# Mutating a minibinder against a Pseudomonas AlpA family protein

The target is an AlpA family phage regulatory protein from Pseudomonas. The site combines a helical face with a neighboring strand and loops, and the 85-residue minibinder meets it with two helices. All structures and outcomes here are computed predictions, untested by experiment.

Target sequence: MSNQKKPLMTAPGFLMPWEEAKRLIDARSDATMYKYIALGFPAPLEISPRRTDGAVGKRMFVRTEVEAWIKAKLAERDAAYGRGQPA

Starting binder: SLEGLSKEEKLALFQNQHAADDGVVRGTKNLRARYKQELADLQGSGDNKRMAELRSDIKDQKEFIPIFKRRSNGFARLAEAVKNS

Folding the sequences together gives this model.
């Protein structure tokens, strides 16, 4: 069977697309995504030319920064449940 | 954490954070403009749920823009301090 080639990039690339990040944190809209960025989610890169007519360029996140954010959230959870009680 | 970073690495870090937050300001302003237009287009439509969501999001965006600007300006000042150290 010759289906469309599965993505041979099964290991995630260095950058995470905007819509993938939204799904990861269940941000149902761009507005919610920006709210998370205001609360500490990493800010994205613009990887295509910025348009002068007000349209933003293509936005992506650095995966290692997103991973670091996830680790920070796990540490917060662990501290909240007493697993790493602060001194 | 800034331990172990050279002056040049600190400068790049702060300049990059400054640029990233400026991009977030632009993105938030762009989204607010689009939401304001969508809200205007929905006047009289009866779609009260969507209109309420738009009003709430526009209010949040007004609140967030100065936060992002202040943060961006803070990183610019940190970059300048490193440059002058």
């Amino acid at each position: 069977m010759s289906n469309q080639k599965k993505p041979l990039m099964t290991a995630p690339g260095f950058l995470m697309p905007w819509e993938e990040a939204k799904r990861l944190i269940d941000a149902r809209s761009d507005a919610t995504m920006y709210k998370y960025i205001a609360l500490g989610f990493p800010a994205p890169l613009e990887i295509s030319p910025r348009r002068t007519d007000g349209a933003v360029g293509k936005r992506m996140f650095v995966r290692t920064e997103v991973e670091a954010w996830i680790k920070a959230k796990l540490a917060e959870r662990d501290a909240a449940y007493g697993r790493g009680q602060p001194a | 954490s800034l331990e172990g970073l050279s002056k040049e690495e600190k400068l790049a870090l702060f300049q990059n954070q400054h640029a990233a937050d400026d991009g977030v300001v632009r993105g938030t302003k762009n989204l607010r403009a689009r939401y304001k237009q969508e809200l205007a287009d929905l006047q009289g439509s009866g779609d009260n749920k969507r209109m309420a969501e738009l009003r709430s999001d526009i209010k949040d965006q007004k609140e967030f823009i100065p936060i992002f600007k202040r943060r961006s300006n803070g990183f610019a000042r940190l970059a300048e301090a490193v440059k002058n150290s």

Each trial mutates the working design, meaning the best so far, and is compared with it. Residues belong to the binder unless labeled as the target's.

## Trial 1: Ala20Ser and Phe64Met

Ala20, on the first helix, grazes target Ala43 and Pro44, while Phe64, on the second, rests against target Lys35 and Ala38. Ala20Ser with Phe64Met is predicted to strongly disfavor binding. No reliable complex emerges, perhaps because flexible methionine replaces a flat ring poorly. The starting design stays.

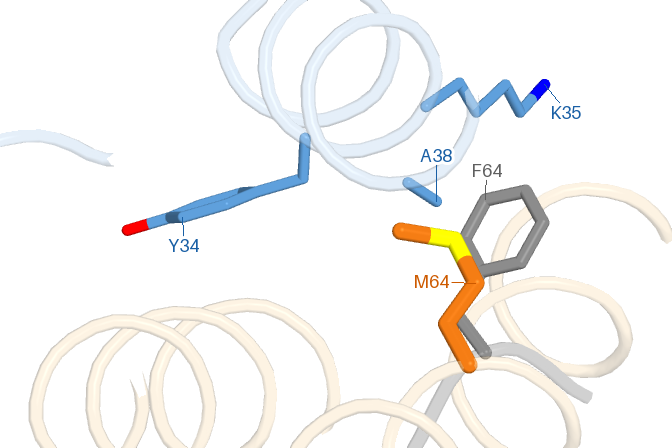
Phe64Met beside target Tyr34, Lys35 and Ala38, with the old side chain gray, the new one orange and target residues blue. Here and below, any dashes link polar atoms that lie close in one sampled model; the text follows the consensus of the predictions, so the two can differ.

## Trial 2: Phe64Tyr and Arg71Trp

Phe64Tyr adds a hydroxyl to that same ring, and Arg71Trp replaces a second-helix residue that brushes target Ile37 and Ala38. The pair badly impairs predicted binding and is dropped. The binder's placement becomes uncertain; burying a hydroxyl or fitting a bulky tryptophan could be responsible.

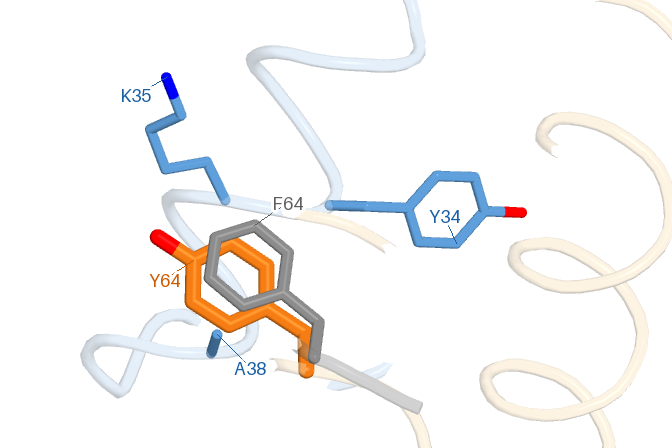
Phe64Tyr with target Tyr34, Lys35 and Ala38.

## Trial 3: Arg26Asn and Leu31Tyr

On the first helix, Arg26 forms a salt bridge with target Glu46 but lies against the like-charged target Arg50. Leu31 nestles among target Asp30, Ala31 and Tyr34. Calculations indicate that Arg26Asn with Leu31Tyr greatly disfavors complex formation, so neither is kept. No dependable arrangement is found, and tyrosine may be too large for leucine's niche.

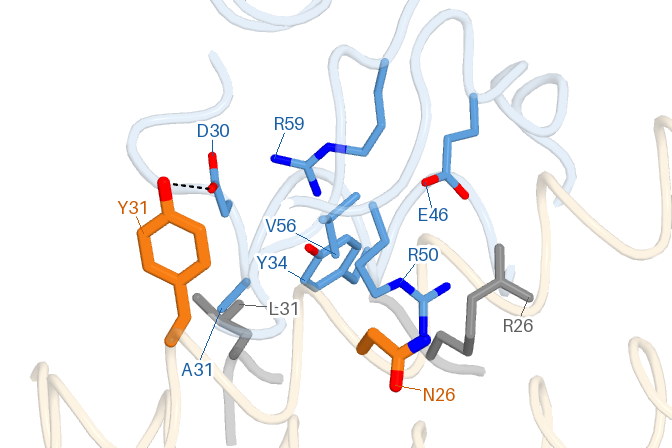
Leu31Tyr and Arg26Asn with target Asp30, Ala31, Tyr34, Glu46 and Arg50.

## Trial 4: Val24Leu and Gly27Met

Also on the first helix, Val24 contacts target Tyr34, Ile37 and Ala43, while Gly27 skims target Tyr34 and Val56. With Val24Leu and Gly27Met, the target is expected to find the binder a looser partner. Leu24 trades target Ala43 for Pro44, and Met27 reaches target Tyr34, Val56 and Arg59. These contacts don't explain the loss. Both mutations are discarded.

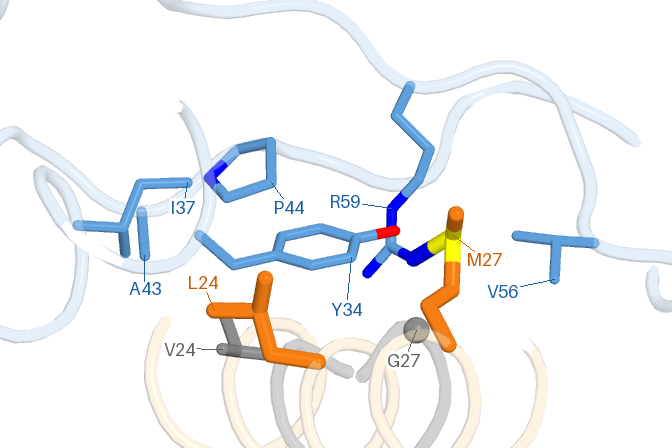
Val24Leu and Gly27Met with target Tyr34, Ile37, Ala43, Pro44, Val56 and Arg59.

## Trial 5: Ala20Ser and Arg71Pro

Ala20 and Arg71 make only glancing contact, near target Pro44 and Ile37 respectively. Ala20Ser with Arg71Pro sharply disfavors modeled binding and is set aside. The complex cannot be placed with confidence. Proline, lacking a backbone amide hydrogen, may disrupt the second helix, though serine could contribute.

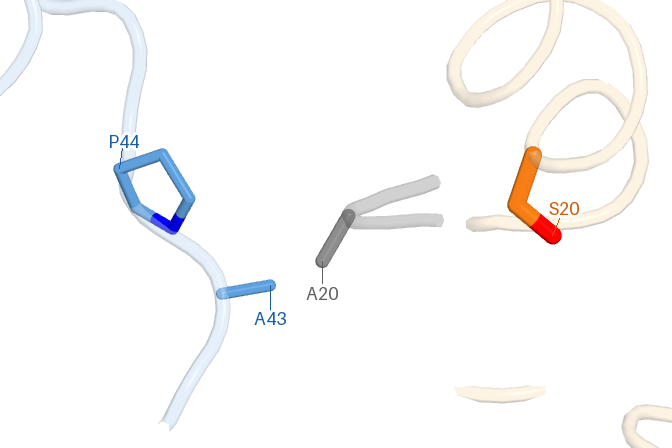
Ala20Ser overlaid on the working design's pose, with target Ala43 and Pro44.

## Trial 6: Thr28Ile and Gln61Leu

First-helix Thr28 just reaches target Tyr34, and second-helix Gln61 just reaches target Ala31. Thr28Ile with Gln61Leu is worth a look, because it improves predicted binding. Both new side chains meet target Tyr34, and Leu61 also covers target Ala31. Phe64 gains target Tyr34, while Val24 loses target Ile37. Nonpolar side chains probably bury this patch better than polar ones. Both enter the working design.

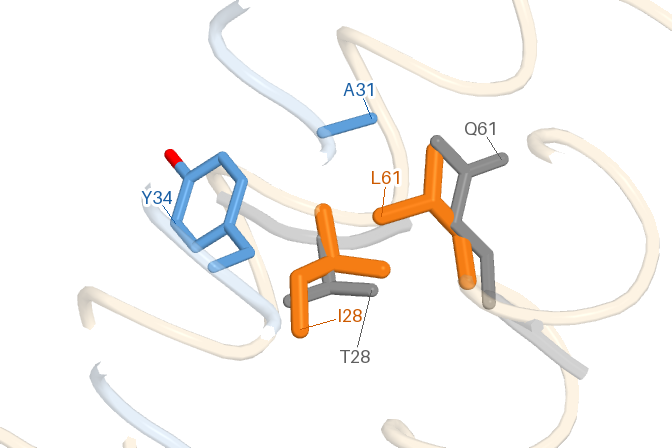
Gln61Leu and Thr28Ile with target Ala31 and Tyr34.

## Trial 7: Tyr35Phe and Leu61Lys

First-helix Tyr35 lightly touches target Ser29, Asp30 and Ala31 here, and Leu61 covers target Ala31 and Tyr34. Calculations indicate that Tyr35Phe with Leu61Lys strongly disfavors the complex. No convincing binding mode remains, plausibly because lysine brings charge onto a nonpolar patch. The working design is unchanged.

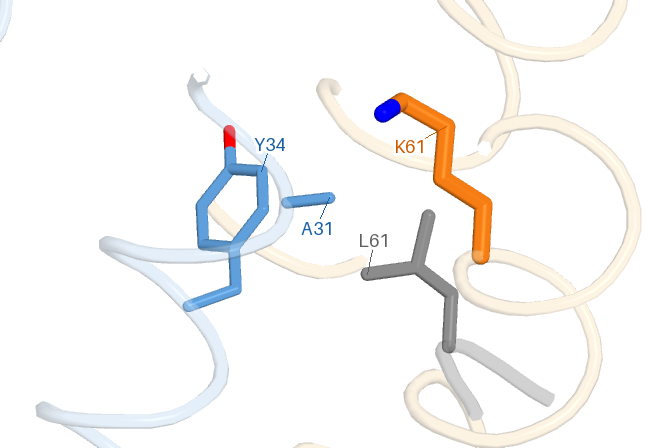
Leu61Lys with target Ala31 and Tyr34.

## Trial 8: Ile28Thr and Asp57Phe

Ile28 leans on target Tyr34, and second-helix Asp57 on target Ala31. Building in Ile28Thr and Asp57Phe is predicted to give the target a tighter partner. Phe57 spans target Ser29 and Ala31, while Thr28 hardly reaches target Tyr34. Elsewhere, Phe68 gains target Tyr34, and Arg71 hydrogen-bonds to the backbone of target Ile37. A ring likely suits the target alanine's methyl group better than a carboxylate does, and isoleucine at 28 appears dispensable. Both mutations carry forward.

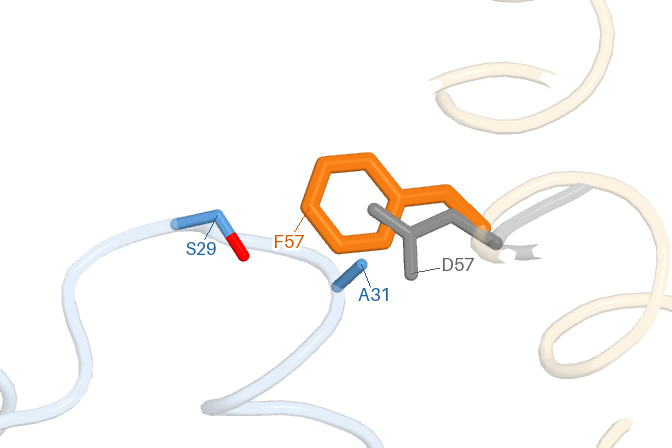
Asp57Phe with target Ser29 and Ala31.

## Trial 9: Thr28Tyr and Leu31Val

Thr28 sits at the edge of target Tyr34, which Leu31 contacts along with target Asp30 and Ala31. Thr28Tyr with Leu31Val heavily disfavors computed binding, and neither is retained. With no trustworthy geometry, the cause is a guess: tyrosine may crowd the site, or valine may fall short of it.

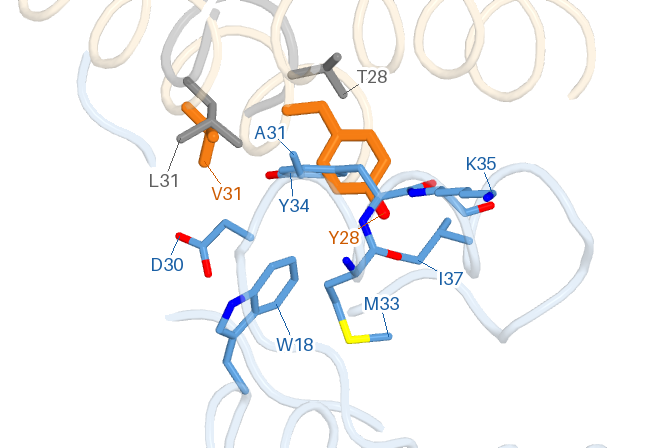
Leu31Val and Thr28Tyr overlaid on the working design's pose, with target residues including Asp30, Ala31 and Tyr34.

## Trial 10: Arg26Lys and Phe64Asp

Arg26 pairs with target Glu46, and Phe64 now lies across target Tyr34, Lys35 and Ala38. Arg26Lys with Phe64Asp severely impairs predicted binding and is rejected. The binder finds no clear seat. Lysine preserves the charge at 26, so exchanging a packed ring for a small acid seems the likelier cause.

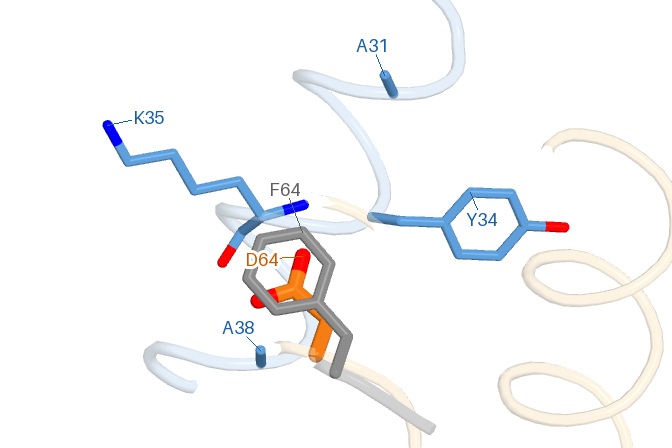
Phe64Asp overlaid on the working design's pose, with target Ala31, Tyr34, Lys35 and Ala38.

## Trial 11: Leu31Gly and Tyr35Phe

Leu31 and Tyr35 both contact target Ala31, with Leu31 also against target Asp30 and Tyr34. Calculations indicate that Leu31Gly with Tyr35Phe greatly disfavors complex formation. Phe35 keeps its contact, but Gly31 makes no lasting one, and a new salt bridge from Arg34 to target Asp30 fails to compensate. Losing leucine probably leaves a gap and loosens the helix. Both are dropped.

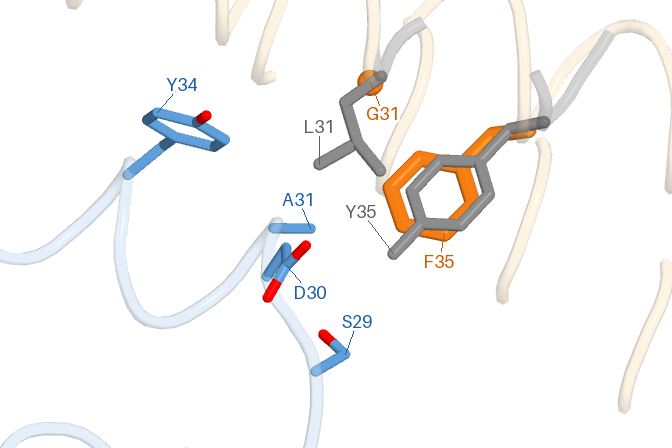
Tyr35Phe and Leu31Gly with target Ser29, Asp30, Ala31 and Tyr34.

## Trial 12: Ala20Arg and Arg26Trp

Ala20 still grazes target Ala43 and Pro44, and Arg26 sits by target Glu46 and Arg50. With Ala20Arg and Arg26Trp, the target is expected to find a tighter partner. Arg20 lies along target Ala43, Pro44 and Leu45, hydrogen-bonds to that alanine's backbone and forms a salt bridge with target Glu65. Trp26 gives up the old salt bridge and rests on target Arg50 and Gly54. Both the new anchor and relief of charge repulsion may help. The pair joins the working design.

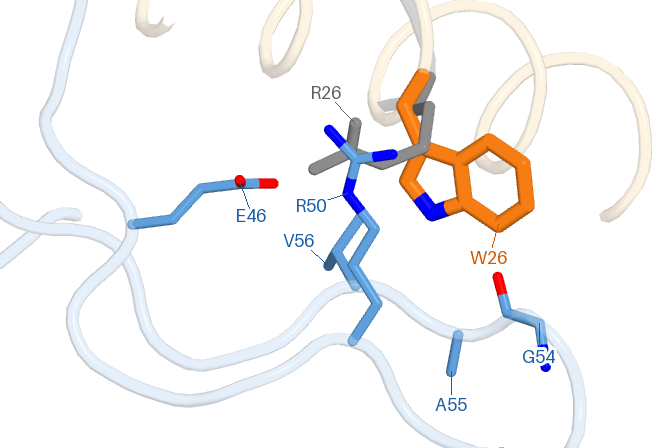
Arg26Trp with target Glu46, Arg50, Gly54, Ala55 and Val56.

## Trial 13: Leu61Phe and Arg71Glu

Leu61 covers target Ala31 and Tyr34, and Arg71 bonds to the backbone of target Ile37. Leu61Phe with Arg71Glu is predicted to disfavor binding. Phe61 keeps the same neighbors, but Glu71 has no stable contact and Phe57 loses target Ser29. Glutamate cannot donate arginine's hydrogen bond, and the larger ring may nudge Phe57. Neither stays.

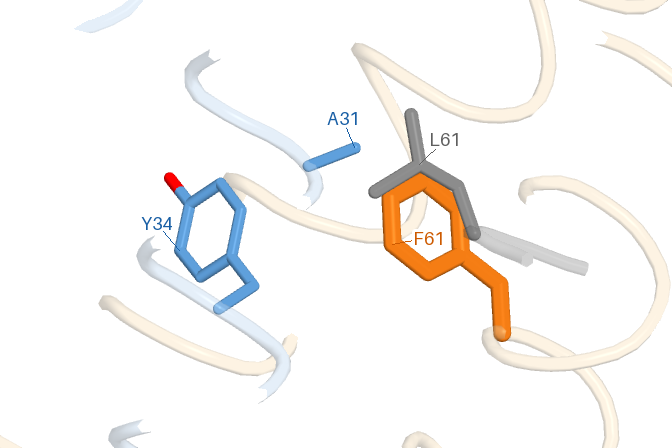
Leu61Phe with target Ala31 and Tyr34.

## Trial 14: Arg20Ala and Ile67Lys

Arg20 engages target Ala43 through Leu45 and Glu65, whereas second-helix Ile67 has no consistent target contact. Arg20Ala with Ile67Lys deserves a look, because it impairs modeled binding. Lys67 touches target Ala38 and bonds to its backbone, and Val24 gains target Ala43, but Ala20 only skims the target loop. Arginine's lost interactions apparently outweigh the gains, and the working design stands.

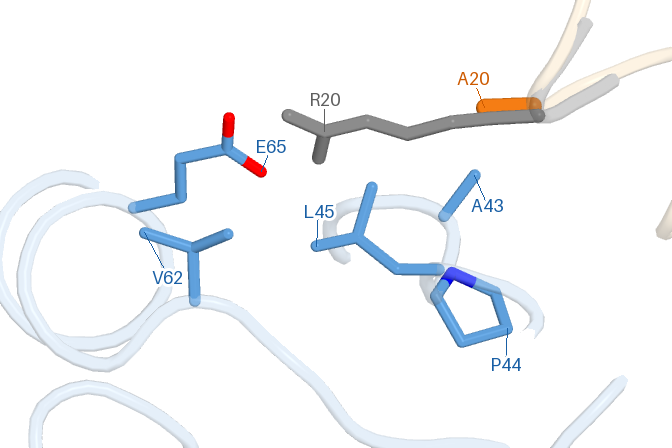
Arg20Ala with target Ala43, Pro44, Leu45, Val62 and Glu65.

## Trial 15: Tyr35Gly and Arg71Met

Tyr35 rests on target Ala31, and Arg71 holds the backbone of target Ile37. Calculations indicate that Tyr35Gly with Arg71Met strongly disfavors the complex, so both are left behind. No reliable placement survives. Glycine may cost packing and helix stability, while methionine's side chain cannot supply the hydrogen bond.

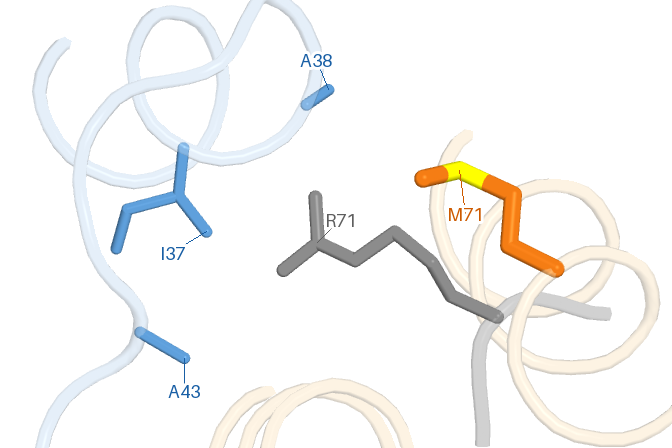
Arg71Met with target Ile37, Ala38 and Ala43.

## Trial 16: Arg20Gly and Leu61Phe

Arg20 links the target's Ala43 loop and Glu65, while Leu61 sits on target Ala31 and Tyr34. Arg20Gly with Leu61Phe is predicted to make a much looser partner and is not adopted. Gly20 scarcely meets the loop. Phe61 keeps its neighbors, but Leu31, Phe57 and Phe68 lose target Ala31, Ser29 and Tyr34 respectively. Trial 13 shares Leu61Phe and loses less, suggesting that glycine at 20 is especially costly.

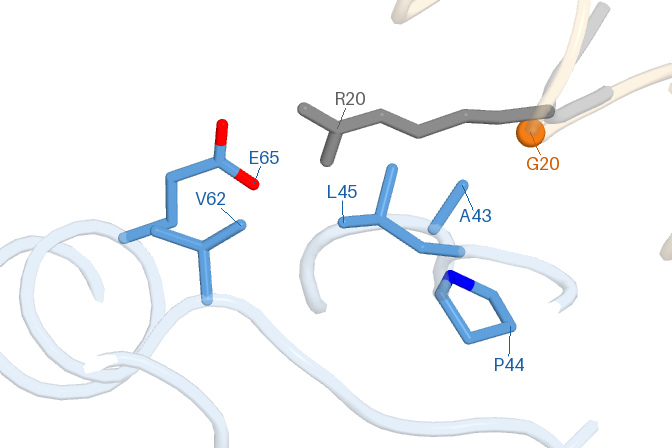
Arg20Gly with target Ala43, Pro44, Leu45, Val62 and Glu65.

## The final design

The best design comes from trial 12 and carries Ala20Arg, Arg26Trp, Asp57Phe and Gln61Leu. Its predicted binding is far better than the starting design's, and its interface is modeled with confidence.

Final binder: SLEGLSKEEKLALFQNQHARDDGVVWGTKNLRARYKQELADLQGSGDNKRMAELRSFIKDLKEFIPIFKRRSNGFARLAEAVKNS

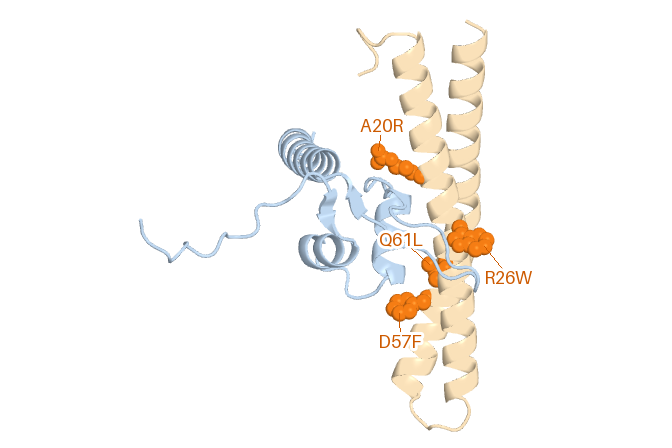
The final complex, with the target pale blue, the binder pale orange and side chains that differ from the start as orange spheres.

## What this target wants

The predictions favor a nonpolar cover over target Ala31, Tyr34, Ile37 and Ala38, made of aliphatic Val24, Leu31 and Leu61 and aromatic Tyr35, Phe57, Phe64 and Phe68. Around it, they favor an arginine at 20 that reaches target Glu65, a tryptophan at 26 against target Arg50, and hydrogen bonds from Arg20, Asn30 and Arg71 to the target backbone at Ala43, Gly54 and Ile37 respectively.

Because mutations come in pairs, individual roles remain inferences. Still, the predictions argue against charge at 61 or 64, resizing Leu31, enlarging 24 and 27 together, replacing Arg20 or Arg71, and introducing glycine or proline at these helical contacts.